# Editing a Minibinder Against an Outer Membrane Beta-Barrel Protein

The target is an outer membrane protein beta-barrel domain-containing protein from Bacteroidota.

Target sequence: MKKLLTILGFLSFFALNSTEVKAQNYGTSLGLGLDFGDGRTFVGPSVRHHFSRNTALQAEVLFGGHTTVIQGFLQYAAPVKGAKGLEWYLGGGPKFQIYDRDRFFFVDDSYTAVYLVPMVGIDYKIQGAPLAIAFDWRPSIYIGDNRFLDSQPGRFGLGFRFTL

Starting binder sequence: YAIIMIIFEIIIEGFDDDALDIVYDTFAFFIPIIEKISDSERAREAIRIIRQMMRIIEEKKRRRRRRRRRRRRRRRRRRRRRRRIRIIP

The predicted pose of the binder on its target:
Amino acid sequence: MKKLLTILGFLSFFALNSTEVKAQNYGTSLGLGLDFGDGRTFVGPSVRHHFSRNTALQAEVLFGGHTTVIQGFLQYAAPVKGAKGLEWYLGGGPKFQIYDRDRFFFVDDSYTAVYLVPMVGIDYKIQGAPLAIAFDWRPSIYIGDNRFLDSQPGRFGLGFRFTL
Amino acid sequence: YAIIMIIFEIIIEGFDDDALDIVYDTFAFFIPIIEKISDSERAREAIRIIRQMMRIIEEKKRRRRRRRRRRRRRRRRRRRRRRRIRIIP
């Protein structure tokens, strides 16, 4: 039993599912992203770009409560059969949560928490308007040993982006 | 068009002034980028919608300013009443 067998099985599953894909949504969208749920709500710029019919990259820089979140996701995306403009996506990537605790210090330490974030969601391109709305589940898996930080399974994303 | 604006207003309804500023600045940041990348009718429509949303944010901040001014007027009247009552034992 080799890890290669697992990877090949995963790729075969994607290939079988992607043969039925009818992609006609958008290549690039940019706009507003929200990351909310358990804990703080973050809001800021969000960009999602399709490299191919089935591969997308999403990047976000979000702000809330003197905290900055920088995160990126690599996604497999495919259209939902029978639902025009709707696609689903599955992916993940790193999340860097940067805490700026001391606004009064010039040479202060921001603390950066690193998470791994898998995600699954939907993106709907509104017909007749240059707008896409997305919703996903993006649990954050904490990578570190800080006693005051933990994984966050109840994180969700909302995207409000303009399609180009 | 109206549905898009309703969705946007629902999304920002609970946002404080700091979050509204982030949204406004995000939209302002994206307008020149959209103009630079694309010259299509879709890009122009997107910019029009973005500008409308920025106006909605400005109106929301204006309404919040008006409410704060009303509260200050009410506080002044309460202080004047308290000063008159304090003279009477």

The binding outcomes here are judged from the interfaces of predicted structures, so structures and outcomes alike are computed, not measured.

## F30→A

The first candidate shortens F30, in the binder's second helix, whose ring rests on target residues L30, G31, P45 and V47. When introduced into this binder, F30→A impairs predicted binding.

The model finds no reliable placement for the candidate. A methyl group probably cannot cover a patch that the ring spans, particularly over glycine, which offers no side chain to meet it. The starting design remains the current lead.

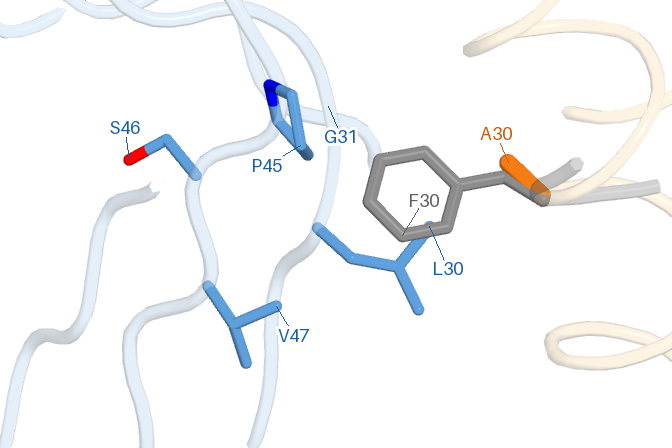
F30→A beside target L30, G31, P45 and V47, with the old side chain gray, the new one orange and target residues blue. Each close-up shows one of several predicted models, with close polar atoms joined by dashes; some don't hold up in repeat predictions, and the text doesn't count them.

## F30→L + I33→P

This candidate puts leucine on the same patch and replaces binder I33, which only grazes target L30. If the binder is edited in this way, it is expected to bind less strongly.

Again the docking is uncertain. Leucine is hydrophobic but lacks a broad, flat face, while proline removes a backbone hydrogen bond from the helix. Either could be responsible, and neither is kept.

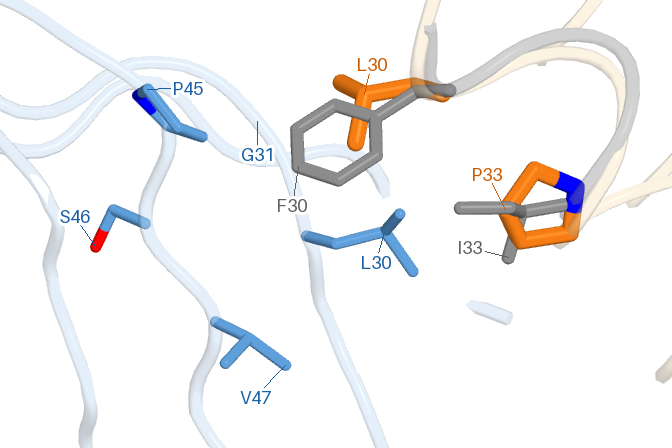
F30→L + I33→P near target L30, G31, P45 and V47.

## I49→L + M53→K

In the binder's third helix, I49 lies against target P130 and F162, and M53 against target F160 and F162. With I49→L + M53→K, the predicted affinity falls.

No dependable complex emerges, and the pair is dropped. Placing a charge against two phenylalanines seems the likelier cost, although the change in branching at position 49 may also matter.

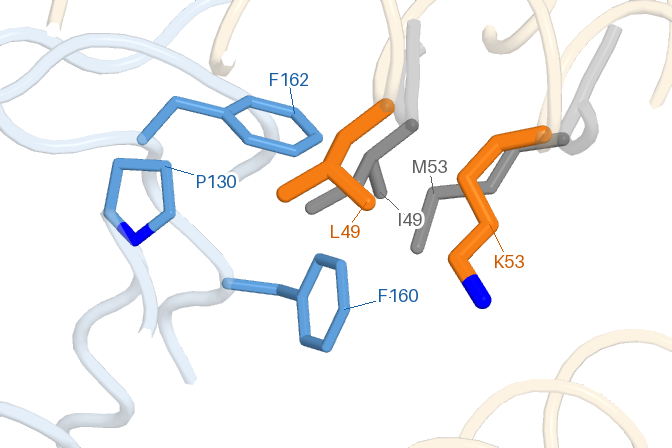
I49→L + M53→K near target P130, F160 and F162.

## F27→V

Binder F27, in the second helix, contacts the ring of target F162. Introducing F27→V weakens modelled binding.

The candidate cannot be placed with confidence and is set aside. Valine may be too short to reach F162, and its branching near the backbone is a poor fit for helices.

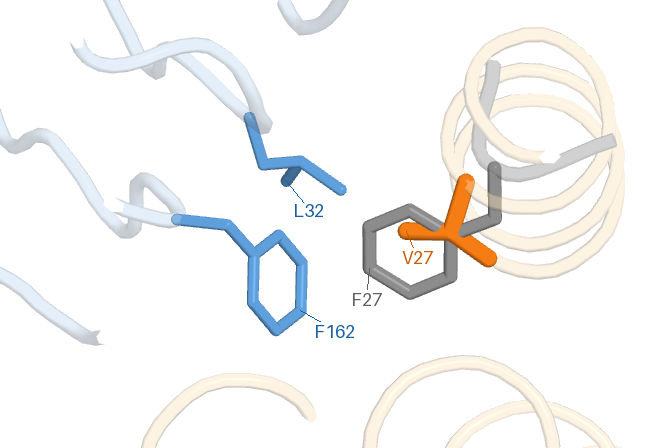
F27→V beside target L32 and F162.

## F15→T + M53→V

F15, in a binder loop, touches target L34, while binder M53 reaches target F160 and F162. If edited by F15→T + M53→V, the binder is predicted to hold the target less strongly.

The model settles on no clear arrangement. Both replacements are smaller, so a loss of nonpolar surface is plausible, but their effects cannot be separated. Both are discarded.

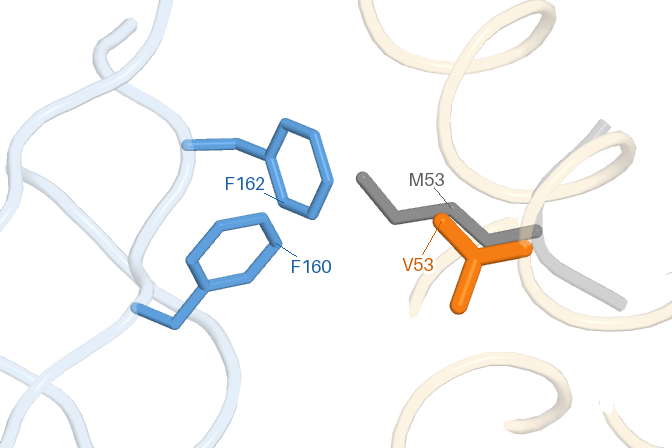
M53→V beside target F160 and F162.

## I22→K + A46→E

Binder I22, in the second helix, meets target V43 and F63, and binder A46, in the third, sits against target P130 and F162. With I22→K + A46→E, the computed affinity drops.

The binding geometry is unresolved. Each edit brings a charge to a nonpolar surface, where shedding water is likely to be costly, and glutamate may also crowd the space alanine occupies. The current lead is unchanged.

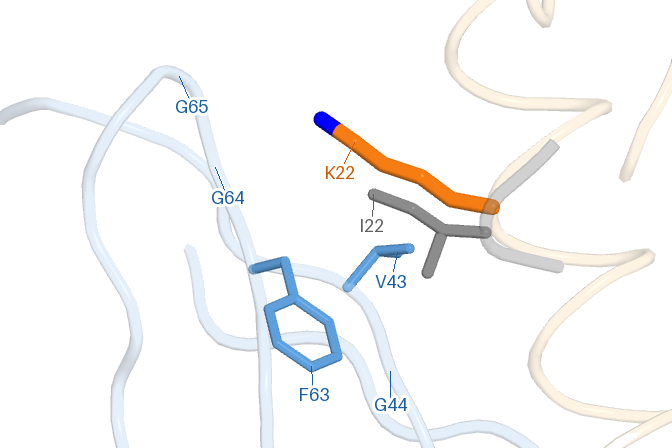
I22→K near target V43, G44 and F63.

## I50→Y

I50, in the binder's third helix, is another neighbor of target F162. When introduced into this binder, I50→Y impairs predicted binding.

There is no trustworthy pose to inspect. Binder F27, A46, I49 and M53 already surround F162, so a rigid ring with a polar tip may not fit among them. Isoleucine stays.

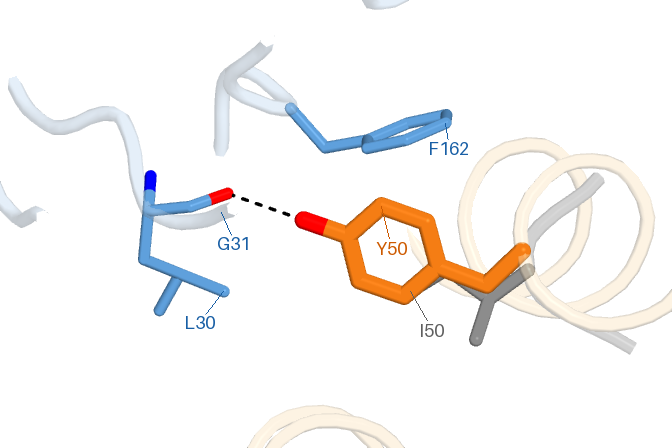
I50→Y near target L30, G31 and F162.

## Y1→Q + I7→F

Binder Y1 makes no lasting contact with the target, while I7, in the first helix, touches target I133. If edited by Y1→Q + I7→F, the binder is expected to bind much more strongly.

F7 keeps the I133 contact and also reaches target F160, while Q1 stays off the interface. The ring's wider reach is the natural explanation, though the two edits are not tested apart. This candidate becomes the current lead.

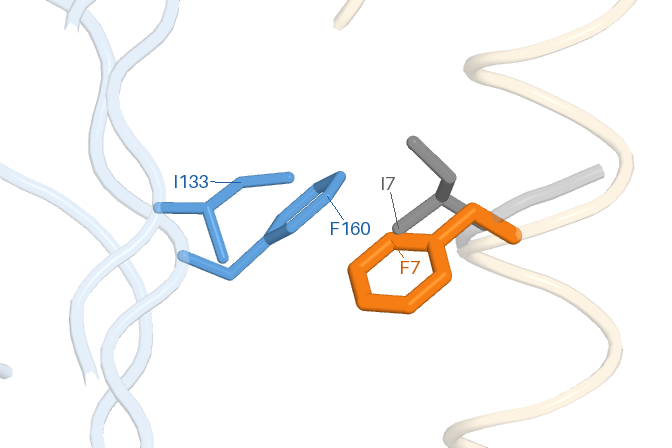
I7→F beside target I133 and F160.

## I11→Y

One turn along the binder's first helix, I11 contacts only target F160 in the current lead. With I11→Y, the predicted affinity rises.

Y11 lies against target L32, L158 and F160 and forms hydrogen bonds to the backbone of target L34 and L158. Elsewhere, binder I4 gains a contact with target A129, and binder R42 a hydrogen bond to the backbone of target L164. Tyrosine appears to suit a site where nonpolar side chains border accessible backbone, since its ring can be buried while its hydroxyl finds partners. The edit is carried forward.

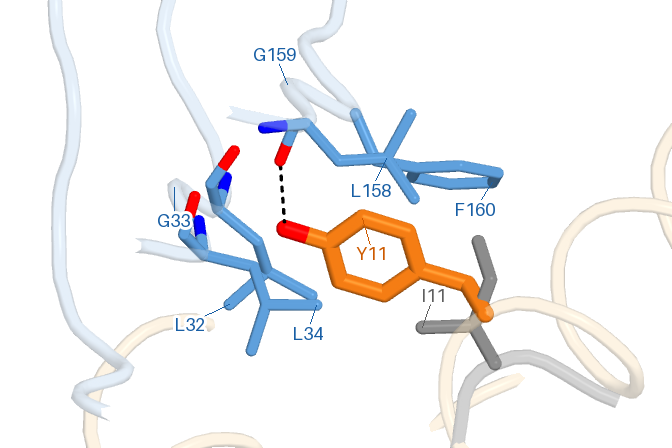
I11→Y among target L32, L34, L158 and F160.

## Y11→D + I49→L

This candidate replaces binder Y11, with its ring contacts and backbone hydrogen bonds, together with binder I49, which touches target P130 and F162. Introduced together, these edits severely impair modelled binding.

D11 has no persistent target contact, and L49 retains only P130. Binder I4 also loses target A129, and binder F15 loses target L34. A short, charged side chain at position 11 probably accounts for much of the loss, but both positions give up contacts. Neither edit is kept.

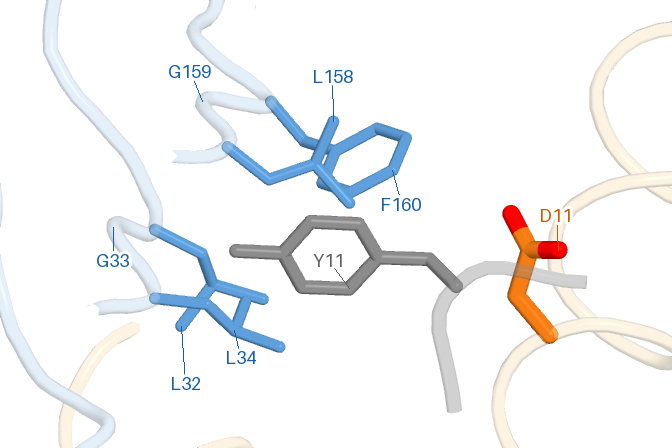
Y11→D near target L32, L34, L158 and F160.

## F7→W + I37→A

In the current lead's model, binder F7 rests on target I126 and I133, and binder I37, in the second helix, on target L16 and L164. If edited by F7→W + I37→A, the binder is predicted to bind less strongly.

W7 has the same partners as F7. A37 loses L164 and touches target F13 and L16, while binder F29 and I33 pick up target G9. The larger ring seems to add nothing, and contacts near the target's N-terminus may be a poor exchange for L164. The pair is dropped.

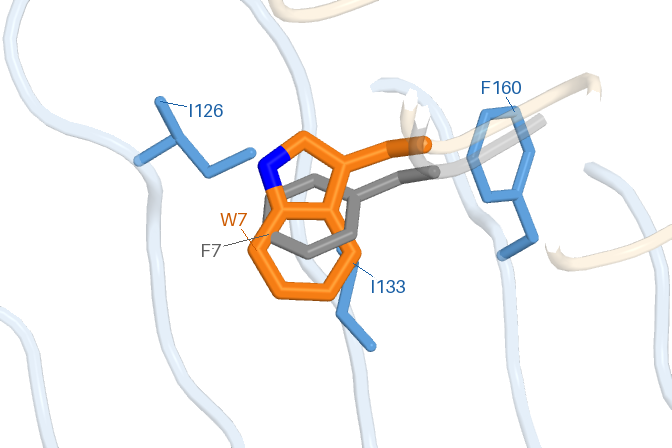
F7→W near target I126, I133 and F160.

## I4→V + R80→L

Binder I4, early in the first helix, touches target A129 and L131, whereas R80, far along the third, has no stable target contact. With I4→V + R80→L, the computed affinity rises.

V4 touches only L131, and L80 remains off the interface. The contacts do not explain the gain, and neither edit can be credited alone. Both pass into the current lead.

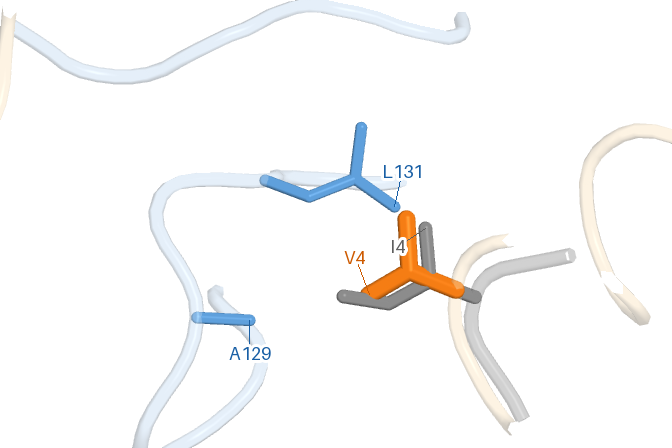
I4→V beside target A129 and L131.

## A19→N + I22→E

In the binder's second helix, A19 brushes target V43, and I22 lies on target V43 and F63. When introduced into this binder, A19→N + I22→E greatly impairs predicted binding.

N19 now presses against V43, and E22 keeps both of isoleucine's partners. Contact alone is not necessarily favorable, because polar groups on this nonpolar patch probably lose water without gaining hydrogen bonds in return. The candidate is set aside.

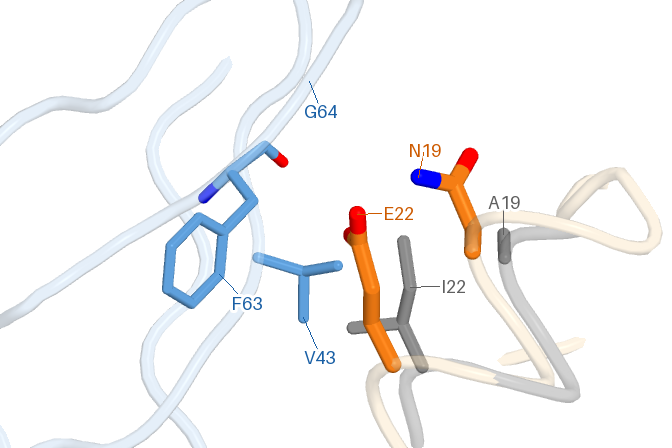
A19→N + I22→E near target V43, F63 and G64.

## I22→E + E45→Q

Here the replacement of binder I22, over target V43 and F63, is paired with an edit to binder E45, which touches target P130 from the third helix. If edited by I22→E + E45→Q, the binder is expected to bind less strongly.

Both new residues keep the old partners. Glutamine closely matches glutamate in shape, so the added charge at position 22 is the likelier cause. The current lead stands.

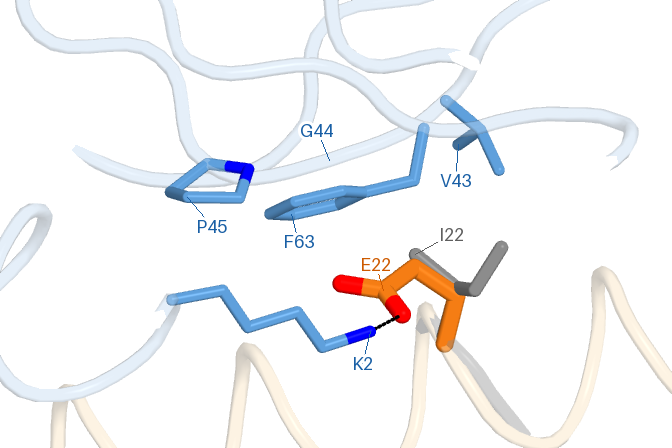
I22→E near target K2, V43, P45 and F63.

## Y11→D

This candidate changes only binder Y11, which contacts target L32, L158 and F160 and bonds to the backbone of target L34 and L158. With Y11→D, the predicted affinity falls steeply.

D11 merely skims F160, and the hydrogen bonds disappear. Binder F7, F8 and F15 lose target I126, F160 and L34, respectively, suggesting that tyrosine helps seat the whole first helix and the adjoining loop. Aspartate is thus enough for a large predicted loss without I49→L, and it is not kept.

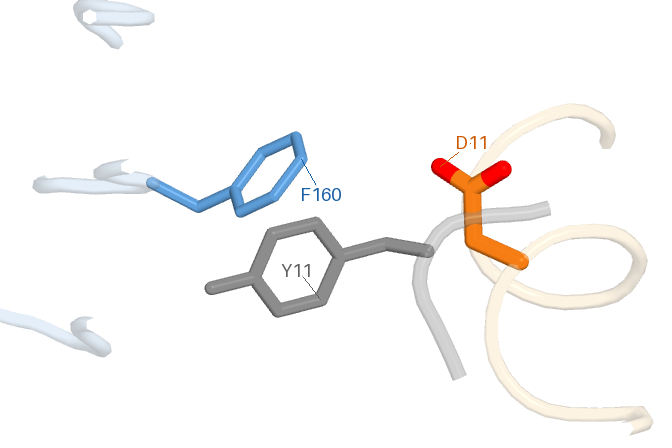
Y11→D beside target F160.

## Y11→I + F29→I

Binder Y11 gives way to the original isoleucine, and binder F29, a second-helix residue without a consistent target contact, is replaced too. Introducing Y11→I + F29→I sharply weakens modelled binding.

I11 touches target L158 and F160 but loses target L32 and both hydrogen bonds. I29 meets the target's N-terminal L4, I7, L8 and L11, the last also touched by binder F30 and I33. Meanwhile, binder F7 loses target I126, and binder F30 loses target V47. The result fits the earlier preference for tyrosine, although F29→I may contribute. Both edits are discarded.

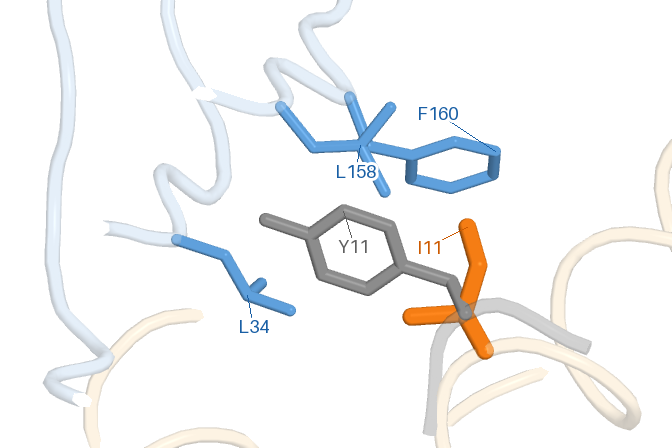
Y11→I near target L34, L158 and F160.

## I22→E

Binder I22, the partner of target V43 and F63, is now replaced alone. If edited by I22→E, the binder is predicted to bind less strongly.

E22 still touches both residues, but binder I34 loses target L164 and binder A46 loses target P130, while binder F29 gains target I7. A charge on this patch appears unfavorable in itself. The loss is milder than with A19→N included, which suggests that asparagine adds a cost of its own. Isoleucine stays.

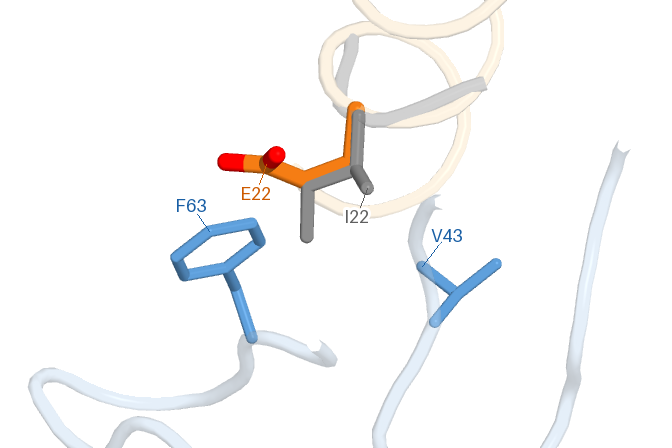
I22→E beside target V43 and F63.

## I87→L

Binder I87, near the C-terminus, has no sustained contact with the target. With I87→L, the predicted affinity stays about where it was.

L87 is likewise off the interface, where an exchange of similar side chains would be expected to matter little. The edit is not carried forward.

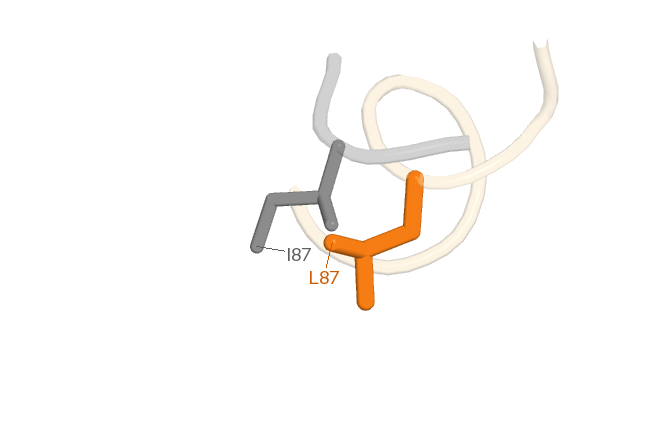
I87→L, with no target residue close enough to be drawn.

## The resulting design

The best design overall carries Y1→Q + I4→V + I7→F + I11→Y + R80→L. Its interface is modelled with confidence, and it is predicted to bind far more strongly than the starting design.

Final binder sequence: QAIVMIFFEIYIEGFDDDALDIVYDTFAFFIPIIEKISDSERAREAIRIIRQMMRIIEEKKRRRRRRRRRRRRRRRRRRLRRRRIRIIP

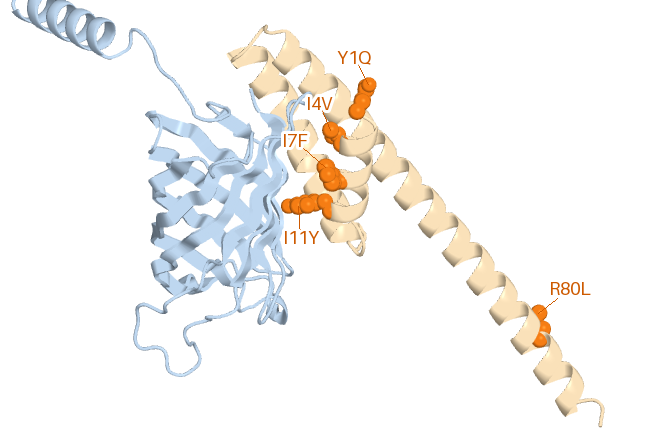
The final complex, with the target pale blue, the binder pale orange and side chains that differ from the start as orange spheres.

## What the target wants from a binder

The predictions favor broad hydrophobic coverage of the target's strands and neighboring loops. The clearest preference is for tyrosine at binder position 11, with its ring against target L32, L158 and F160 and hydrogen bonds to the backbone of target L34 and L158. Phenylalanine is favored at binder position 30, over target L30, G31, P45 and V47, and at position 27, against target L32 and F162. Paired edits also support it at position 7, beside target I126 and I133.

Aliphatic side chains are favored at binder position 22, on target V43 and F63, and at position 50, on target F162. With less direct evidence, the models support keeping binder A46, I49 and M53 around target P130, F160 and F162, binder F15 on target L34, and binder I37 on target L164.

The predictions disfavor charge at binder positions 11 and 22, small replacements for the rings at 27 and 30, and tyrosine at 50. Polar residues at 19, charges at 46 and 53, and proline at 33 also merit caution, though each appears only alongside another edit. Extra contacts with the target's N-terminal segment bring no evident predicted benefit, so the models favor keeping the binder's nonpolar face matched to the strands, with polar groups placed where the target's backbone can bond to them.